Scientist: How does a nanobody grip a surface that mixes many glutamates with a few basic and greasy side chains? That is the problem at this site on a cupin from Spirochaetales.

Target: MQEKVIDSEMHGFRDVFFSKGWRVAYADYNPLGNDIAAIHKIEKHLETEEVFYLLKGSVCLVTAGQGEAIGPLICHYLKEGTLYVVDKGEWHVGVFHPGSAVLIVENEAESLSNSYELCSKDRESLKKIFI

Starting nanobody: QVQLVETGGGLVQAGGSLRLSCAASGNTSKIKSMGWYRQAPGKQRELVAAITTSGRTAYADSVQGRFTISRDNAKNAVYLQMNSLTPEDTAVYFCNAKESRNRETGGPIDYWGQGTQVTVSS

The predicted pose of the binder on its target:
Amino acid sequence: MQEKVIDSEMHGFRDVFFSKGWRVAYADYNPLGNDIAAIHKIEKHLETEEVFYLLKGSVCLVTAGQGEAIGPLICHYLKEGTLYVVDKGEWHVGVFHPGSAVLIVENEAESLSNSYELCSKDRESLKKIFI
Amino acid sequence: QVQLVETGGGLVQAGGSLRLSCAASGNTSKIKSMGWYRQAPGKQRELVAAITTSGRTAYADSVQGRFTISRDNAKNAVYLQMNSLTPEDTAVYFCNAKESRNRETGGPIDYWGQGTQVTVSS
């Protein structure tokens, strides 16, 4: 049995445990990276899914379809007790409220990804759906 | 910091070929993938092709079978061979490099070149 302690003074995304085929990561609120004011891009993983599970607080998992270009931005506020699976090729970005955290499970290997830098119009749309 | 320099753009007739090159310099040890994006006037920038340091590739549907991405890990360089070009391929082509996930954002750190113009005349 292994114990993996989450450093309470470290904020943002970090890997916690790697195994063959999968890894576990922890992400909590970081005002420089995942606050609504800090969101500059959206991404999709071209080869694999990504699992999100709410641990505390409030997090919006934003999706934008599976097309080559982003589609309409949709905010999915994570509910306690629900697993959220971002599909292979699905545009997404997590937007965190202060005090929030999620557990993430995904493939252990670095995936090819596609990134889209959000323009002013997209950022305004995001702010309208984020509460 | 990573700097990306593109070369090889230009004017070519439909049906022709071009080869783009991009060299990465600076602190390149954390780069996990490189690729090419393109942006035509009035359109979103879109992924054209990407390749990991292990050689796995992905292509946009619109270029599949016509374009080939390759890399030289020793030079930290990526190449895009573009065959059977059409006027719809006219765009500014941007080199991209990605590092491992950023602690702050949870996403990859992206580096971008300044772009090289590709113009395909009919």
């Amino acid at each position: 049995m292994q114990e993996k302690v989450i450093d309470s003074e470290m904020h943002g995304f970090r890997d916690v445990f790697f195994s063959k085929g999968w890894r576990v990561a922890y992400a909590d609120y970081n005002p420089l990276g995942n606050d609504i004011a800090a969101i500059h891009k959206i991404e999709k993983h071209l080869e694999t899914e990504e699992v999100f599970y709410l641990l505390k607080g409030s997090v919006c998992l934003v999706t934008a379809g599976q097309g080559e270009a982003i589609g309409p931005l949709i905010c999915h506020y994570l509910k306690e007790g629900t697993l959220y699976v971002v599909d292979k090729g699905e545009w997404h970005v997590g937007v965190f409220h202060p005090g929030s955290a999620v557990l993430i499970v995904e493939n252990e290997a670095e995936s090819l990804s596609n990134s889209y830098e959000l323009c002013s119009k997209d950022r305004e749309s995001l702010k309208k759906i984020f509460i | 910091q990573v700097q990306l320099v593109e070369t090889g753009g230009g004017l070519v007739q439909a049906g022709g070929s071009l080869r783009l090159s991009c060299a990465a310099s600076g602190n390149t040890s954390k780069i996990k993938s490189m690729g090419w994006y393109r942006q035509a006037p009035g359109k979103q920038r879109e992924l054209v092709a990407a390749i990991t340091t292990s050689g796995r590739t992905a292509y946009a549907d619109s270029v599949q079978g016509r374009f080939t991405i390759s890399r030289d890990n020793a030079k930290n360089a990526v190449y895009l061979q573009m065959n059977s070009l059409t006027p719809e391929d006219t765009a500014v082509y941007f080199c991209n490099a990605k590092e491992s996930r950023n602690r702050e954002t949870g996403g990859p750190i992206d580096y971008w070149g300044q772009g090289t113009q590709v113009t395909v005349s009919s």

Colleague: It has to accommodate those charges while covering the nonpolar patches. Every structure and effect here comes from a prediction model and may not reflect real binding. Numbering runs sequentially along each chain.

Scientist: Does Ala50→Arg/Thr52→Val in the binder's CDR2 give stronger binding than the starting design?

Colleague: No, predicted binding weakens sharply. Both new side chains meet target Leu112, and Arg50 hydrogen-bonds to the target backbone, but binder Asp110 loses its bond to target Ser115. A bulky cation may sit poorly beside that leucine, though the replacements can't be separated.

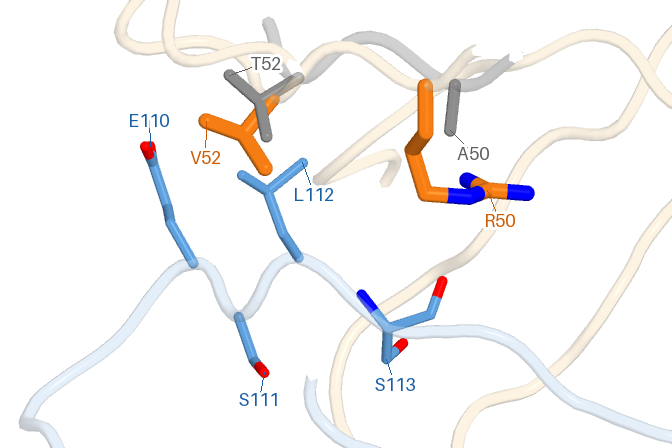
Ala50→Arg/Thr52→Val near target Glu110, Leu112 and Ser113, with old side chains gray, new ones orange and target residues blue. These views use one predicted model apiece and draw its polar contacts as dashes; the text follows the consensus of the predictions, so the two can differ.

Scientist: What is your best estimate for Ser100→His/Glu104→Asn in CDR3: does it strengthen, weaken or preserve binding?

Colleague: It weakens it, by this estimate. His100 finds no steady partner, where serine grazed target Glu110. Asn104 hydrogen-bonds to target Asn30 but gives up the glutamate's contact with target Leu32, apparently a poor trade.

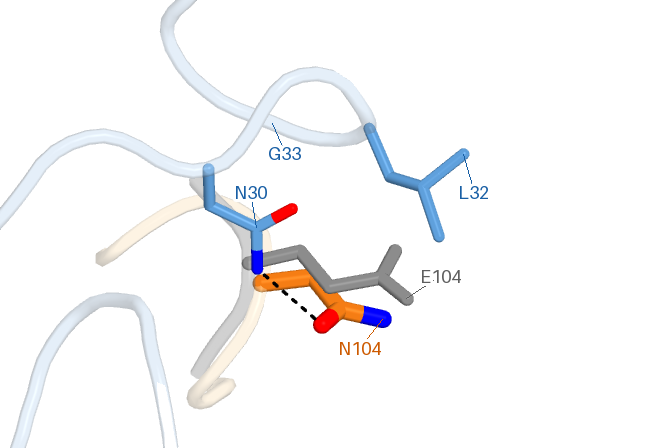
Glu104→Asn beside target Asn30, Leu32 and Gly33.

Scientist: Is binding enhanced by Ile51→Met/Glu104→Thr?

Colleague: No, it is predicted to be essentially unaltered. Position 51 in CDR2 only brushes target Leu112 either way, and Thr104 keeps the contact with target Leu32. The charge at 104 seems dispensable.

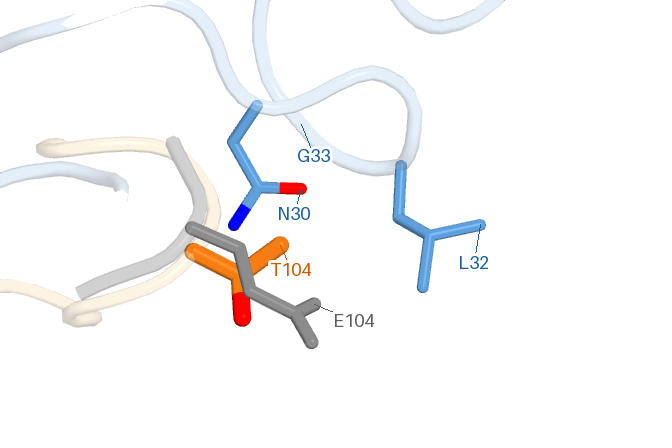
Glu104→Thr with target Asn30, Leu32 and Gly33.

Scientist: True or false: Lys32→His/Asp110→Ile would cost the binder some binding.

Colleague: True, a large loss is expected. His32 in CDR1 still lies against target Glu110. In CDR3, however, isoleucine cannot reproduce the aspartate's salt bridge to target Lys41 or its hydrogen bond to target Ser115, which plausibly contributes.

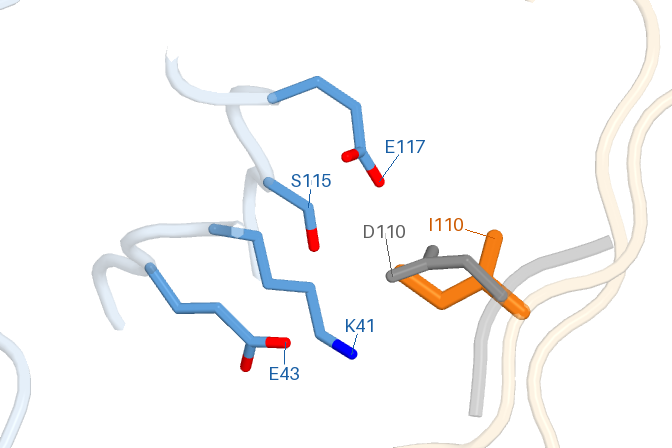
Asp110→Ile facing target Lys41, Glu43, Ser115 and Glu117.

Scientist: Does Thr52→Leu/Asp110→Glu bring stronger binding than the reference, our best design so far?

Colleague: Yes, stronger binding is predicted, and this mutant becomes the reference. Threonine rested on target Leu112, while leucine also reaches target Glu108 and Ala109. The binder shifts, its Gln44 gains a backbone hydrogen bond to target Glu117, and its new Glu110 only skims target Lys41. Broader nonpolar coverage may help, but the shift complicates any assignment of credit.

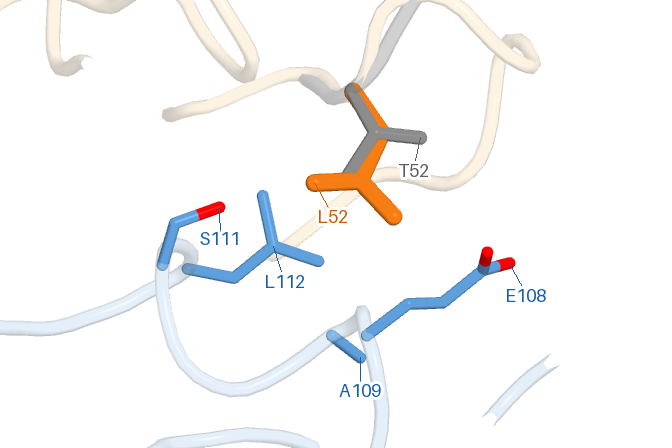
Thr52→Leu near target Glu108, Ala109 and Leu112, with the old binder laid onto the new pose.

Scientist: Would you estimate that Arg56→Trp/Gly107→Phe strengthens, weakens or preserves binding?

Colleague: It strengthens it, by this estimate, and both replacements carry forward. Trp56 in CDR2 gives up arginine's salt bridge to target Glu47, yet hydrogen-bonds to that residue and lies across it and target Ala109 and Leu112. In CDR3, Phe107 leans on target Lys41 and Glu43, where glycine had no steady contact. Charged side chains have nonpolar stems that rings can cover, which may explain the gain.

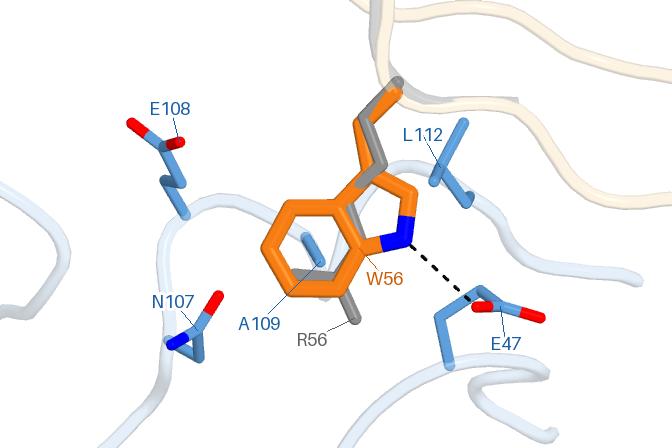
Arg56→Trp among target Glu47, Asn107, Ala109 and Leu112.

Scientist: Is binding enhanced by Ser100→Glu/Pro108→Asn, both in CDR3?

Colleague: Yes, enhanced in the prediction, making this the new reference. Glu100 forms a salt bridge with target Arg23, which serine left unengaged, although it also approaches target Glu110. Asn108 hydrogen-bonds to that same glutamate, whereas proline only grazed target Glu43. Binder Lys32 gains a salt bridge to target Glu110 too, perhaps offsetting the repulsion.

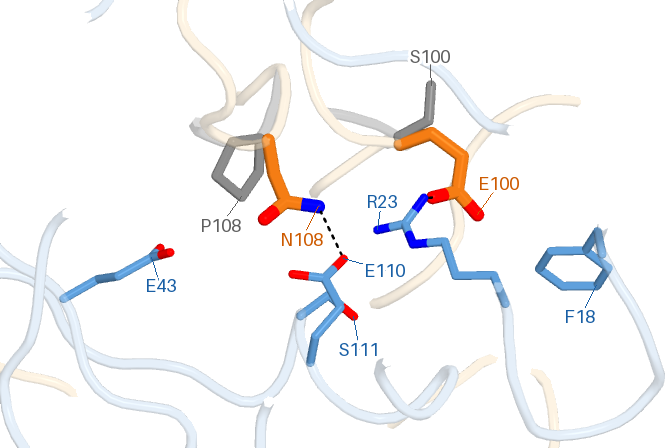
Ser100→Glu/Pro108→Asn with target Arg23, Glu43, Glu110 and Ser111.

Scientist: True or false: Arg101→Asn/Thr105→Gly in CDR3 would cost binding.

Colleague: True, predicted binding falls steeply. Arg101 bridges target Glu43, Glu50, Glu106 and Glu110 and hydrogen-bonds to target His45. Short, neutral asparagine instead meets target Phe18 and Arg23. Position 105 hardly touches the target either way, so abandoning the acidic cluster is the likelier cause.

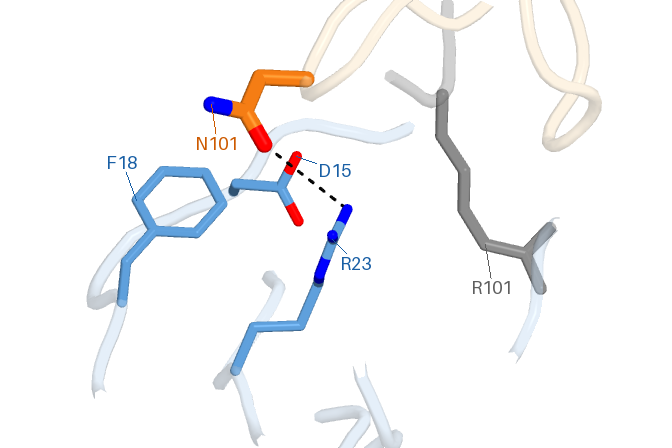
Arg101→Asn near target Asp15, Phe18 and Arg23, with the old binder laid onto the new pose.

Scientist: Does Ile51→Leu/Ser54→His in CDR2 give stronger binding?

Colleague: No, computed binding about matches the reference, which stays. Before and after, position 51 merely brushes target Leu112 and position 54 target Glu108. Both seem peripheral.

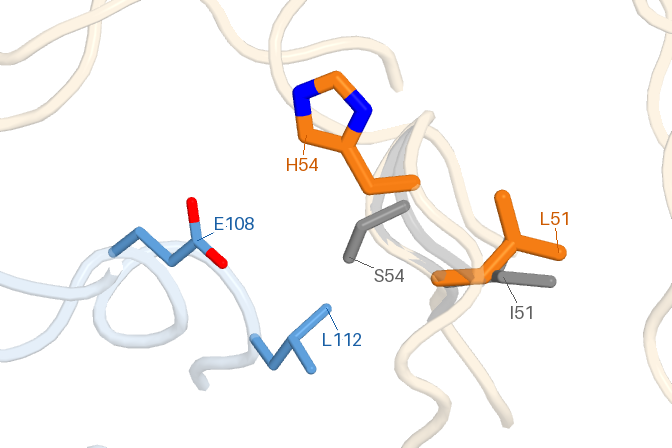
Ile51→Leu/Ser54→His beside target Glu108 and Leu112.

Scientist: What is your estimate for Ser33→Tyr/Ala58→Arg?

Colleague: It greatly weakens binding, by this estimate. Tyr33 in CDR1 touches target Ser111 and Leu112 but loses serine's hydrogen bond to Ser111. Arg58 in CDR2 gains a salt bridge to target Glu47 while surrendering alanine's contacts with target Leu46 and Leu112. Binder Gln44 also loses hold of target Tyr116 and Glu117, suggesting that the added bulk disturbs the fit.

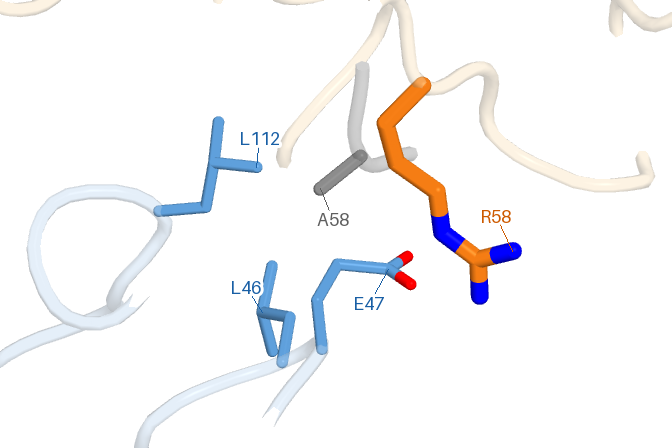
Ala58→Arg against target Leu46, Glu47 and Leu112.

Scientist: Is binding enhanced by Ser33→Lys/Lys98→Arg?

Colleague: No, the model has it greatly diminished. Lys33 touches target Ser111 without serine's hydrogen bond. Arg98 in CDR3 keeps lysine's contact with Ser111 and adds a salt bridge to target Glu110, but binder Lys32 loses its own bridge there. The cations may be competing for one partner.

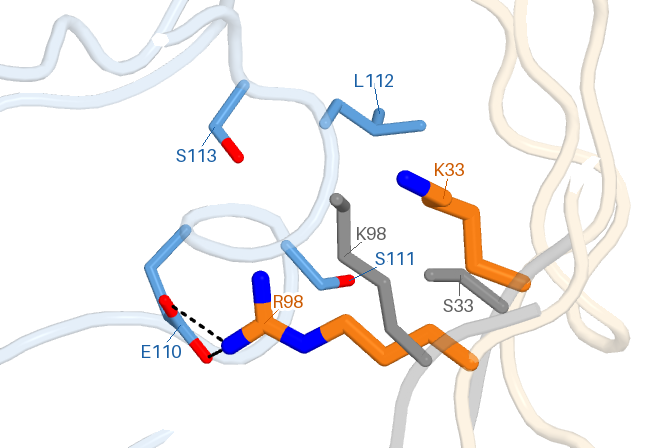
Ser33→Lys/Lys98→Arg around target Glu110, Ser111 and Leu112.

Scientist: True or false: Glu100→Asp/Glu104→Ile would cost binding.

Colleague: False, predicted binding is retained, and the reference stands. Asp100 keeps the salt bridge to target Arg23, though it now nears target Asp15. Position 104 trades a backbone hydrogen bond to target Asn30 for contact with target Leu32. Either acid seems to serve at 100.

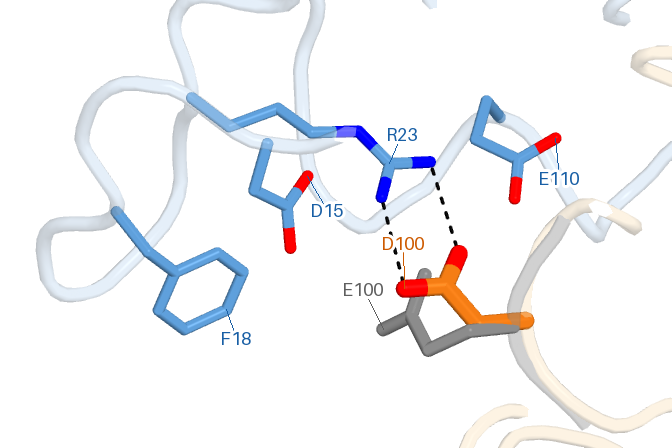
Glu100→Asp with target Asp15, Arg23 and Glu110.

Scientist: Does Arg101→Gln/Phe107→His produce stronger binding?

Colleague: No, it is expected to weaken. Gln101 keeps contact with target Phe13 and hydrogen-bonds to target Arg23, Glu106 and Glu110, but cannot form arginine's salt bridges. His107 retains target Lys41 and loses target Glu43, while binder Glu110 loses its bridge to Lys41. As with asparagine, the missing charge at 101 may matter.

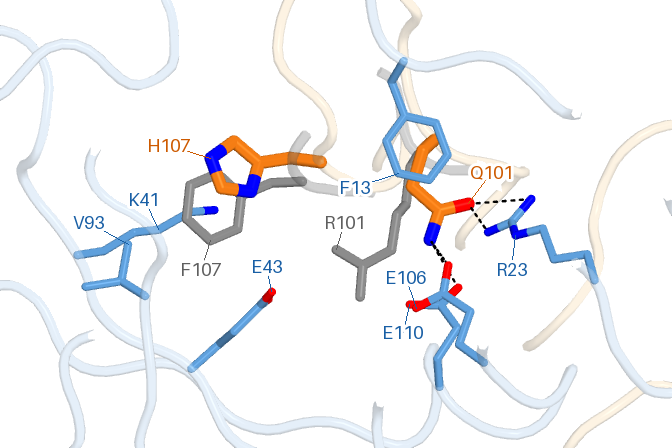
Arg101→Gln/Phe107→His among target Phe13, Arg23, Lys41, Glu43, Glu106 and Glu110.

Scientist: Would Ile51→Pro/Asn108→His strengthen, weaken or preserve binding?

Colleague: It weakens it severely, by this estimate. His108 keeps the hydrogen bond to target Glu110 and adds contact with target Ser111, while Pro51 loses only a glancing touch. Those changes explain little, but the pose shifts and binder Lys32 lets go of target Glu108 and Glu110. Proline may distort the backbone where methionine and leucine were tolerated.

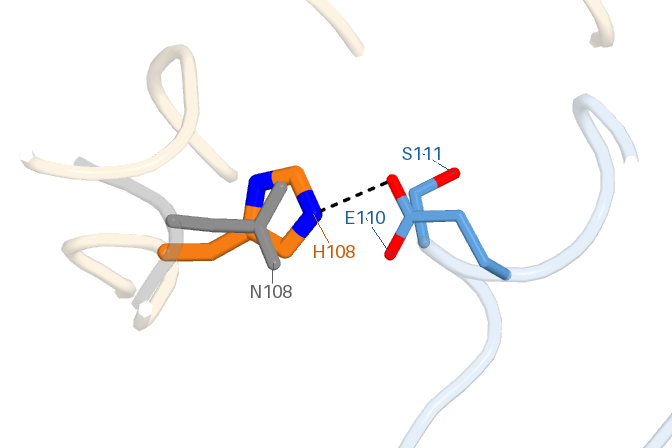
Asn108→His beside target Glu110 and Ser111.

Scientist: Is binding enhanced by Leu52→Phe/Ser54→Ile?

Colleague: No, it is predicted to be much diminished. Phe52 keeps target Ala109 and Leu112 but loses target Glu108, which position 54 still only skims. Binder Ser33 also loses its hydrogen bond to target Ser111. The rigid ring may fit less well than leucine, though isoleucine could share the blame.

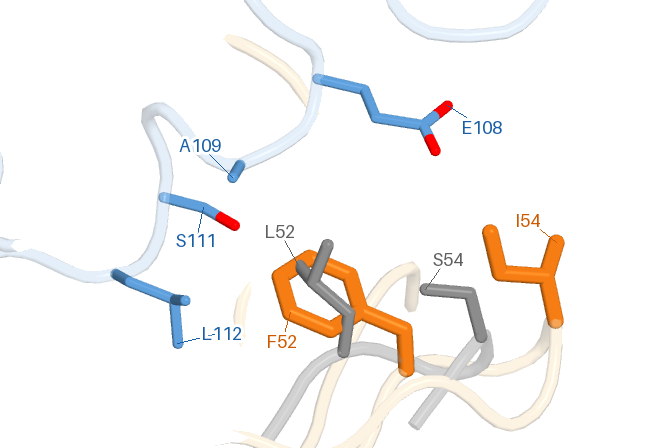
Leu52→Phe/Ser54→Ile near target Glu108, Ala109, Ser111 and Leu112.

Scientist: True or false: Ser33→Lys/Tyr59→Asn would cost binding.

Colleague: True, the computed loss is large. Lys33 again forfeits the hydrogen bond to target Ser111, and Asn59 in CDR2 drops tyrosine's faint contact with target Leu46. Every mutant enlarging position 33 fares badly, suggesting limited room, although each carries another replacement.

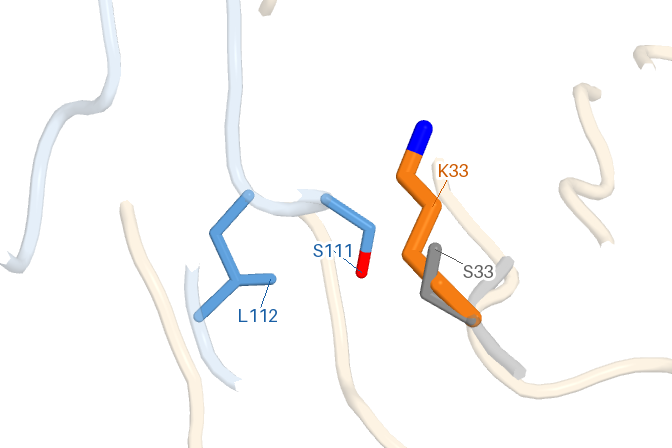
Ser33→Lys next to target Ser111 and Leu112.

Scientist: Which design comes out best overall?

Colleague: The one carrying Thr52→Leu/Arg56→Trp/Ser100→Glu/Gly107→Phe/Pro108→Asn/Asp110→Glu. It is predicted to bind far better than the start, with a confidently modelled interface.

Final nanobody: QVQLVETGGGLVQAGGSLRLSCAASGNTSKIKSMGWYRQAPGKQRELVAAILTSGWTAYADSVQGRFTISRDNAKNAVYLQMNSLTPEDTAVYFCNAKEERNRETGFNIEYWGQGTQVTVSS

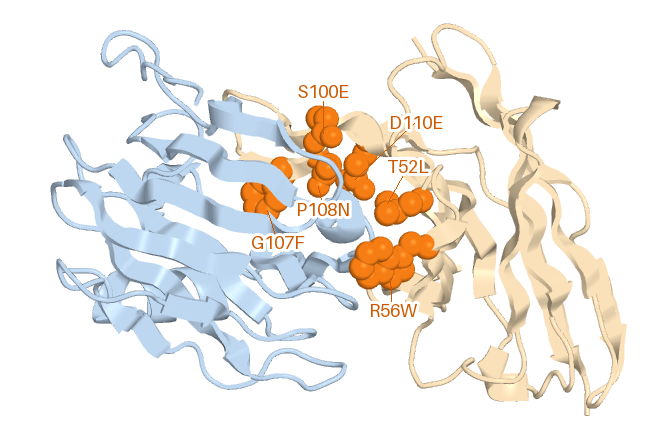
The final complex, with the target pale blue, the binder pale orange and side chains that differ from the start as orange spheres.

Scientist: So what does this target want from a binder?

Colleague: In CDR3, the predictions favor Arg101 in the target's glutamate cluster, an acid at 100 facing target Arg23, and Asn108 as a hydrogen-bond donor to target Glu110. They also favor Phe107 over target Lys41 and Glu43, with an acid at binder position 110 near that lysine.

Around target Leu112, they favor the nonpolar cover of Leu52 and Trp56, with small alanines at 50 and 58. In CDR1, Lys32 pairs with target Glu110 and Ser33 hydrogen-bonds to target Ser111. Binder positions 51, 54 and 104 tolerate some variation.

They disfavor neutralizing 101, adding bulk at 33, 50 or 58, and placing proline at 51 or phenylalanine at 52. Since the replacements all come in pairs, these individual preferences remain inferences.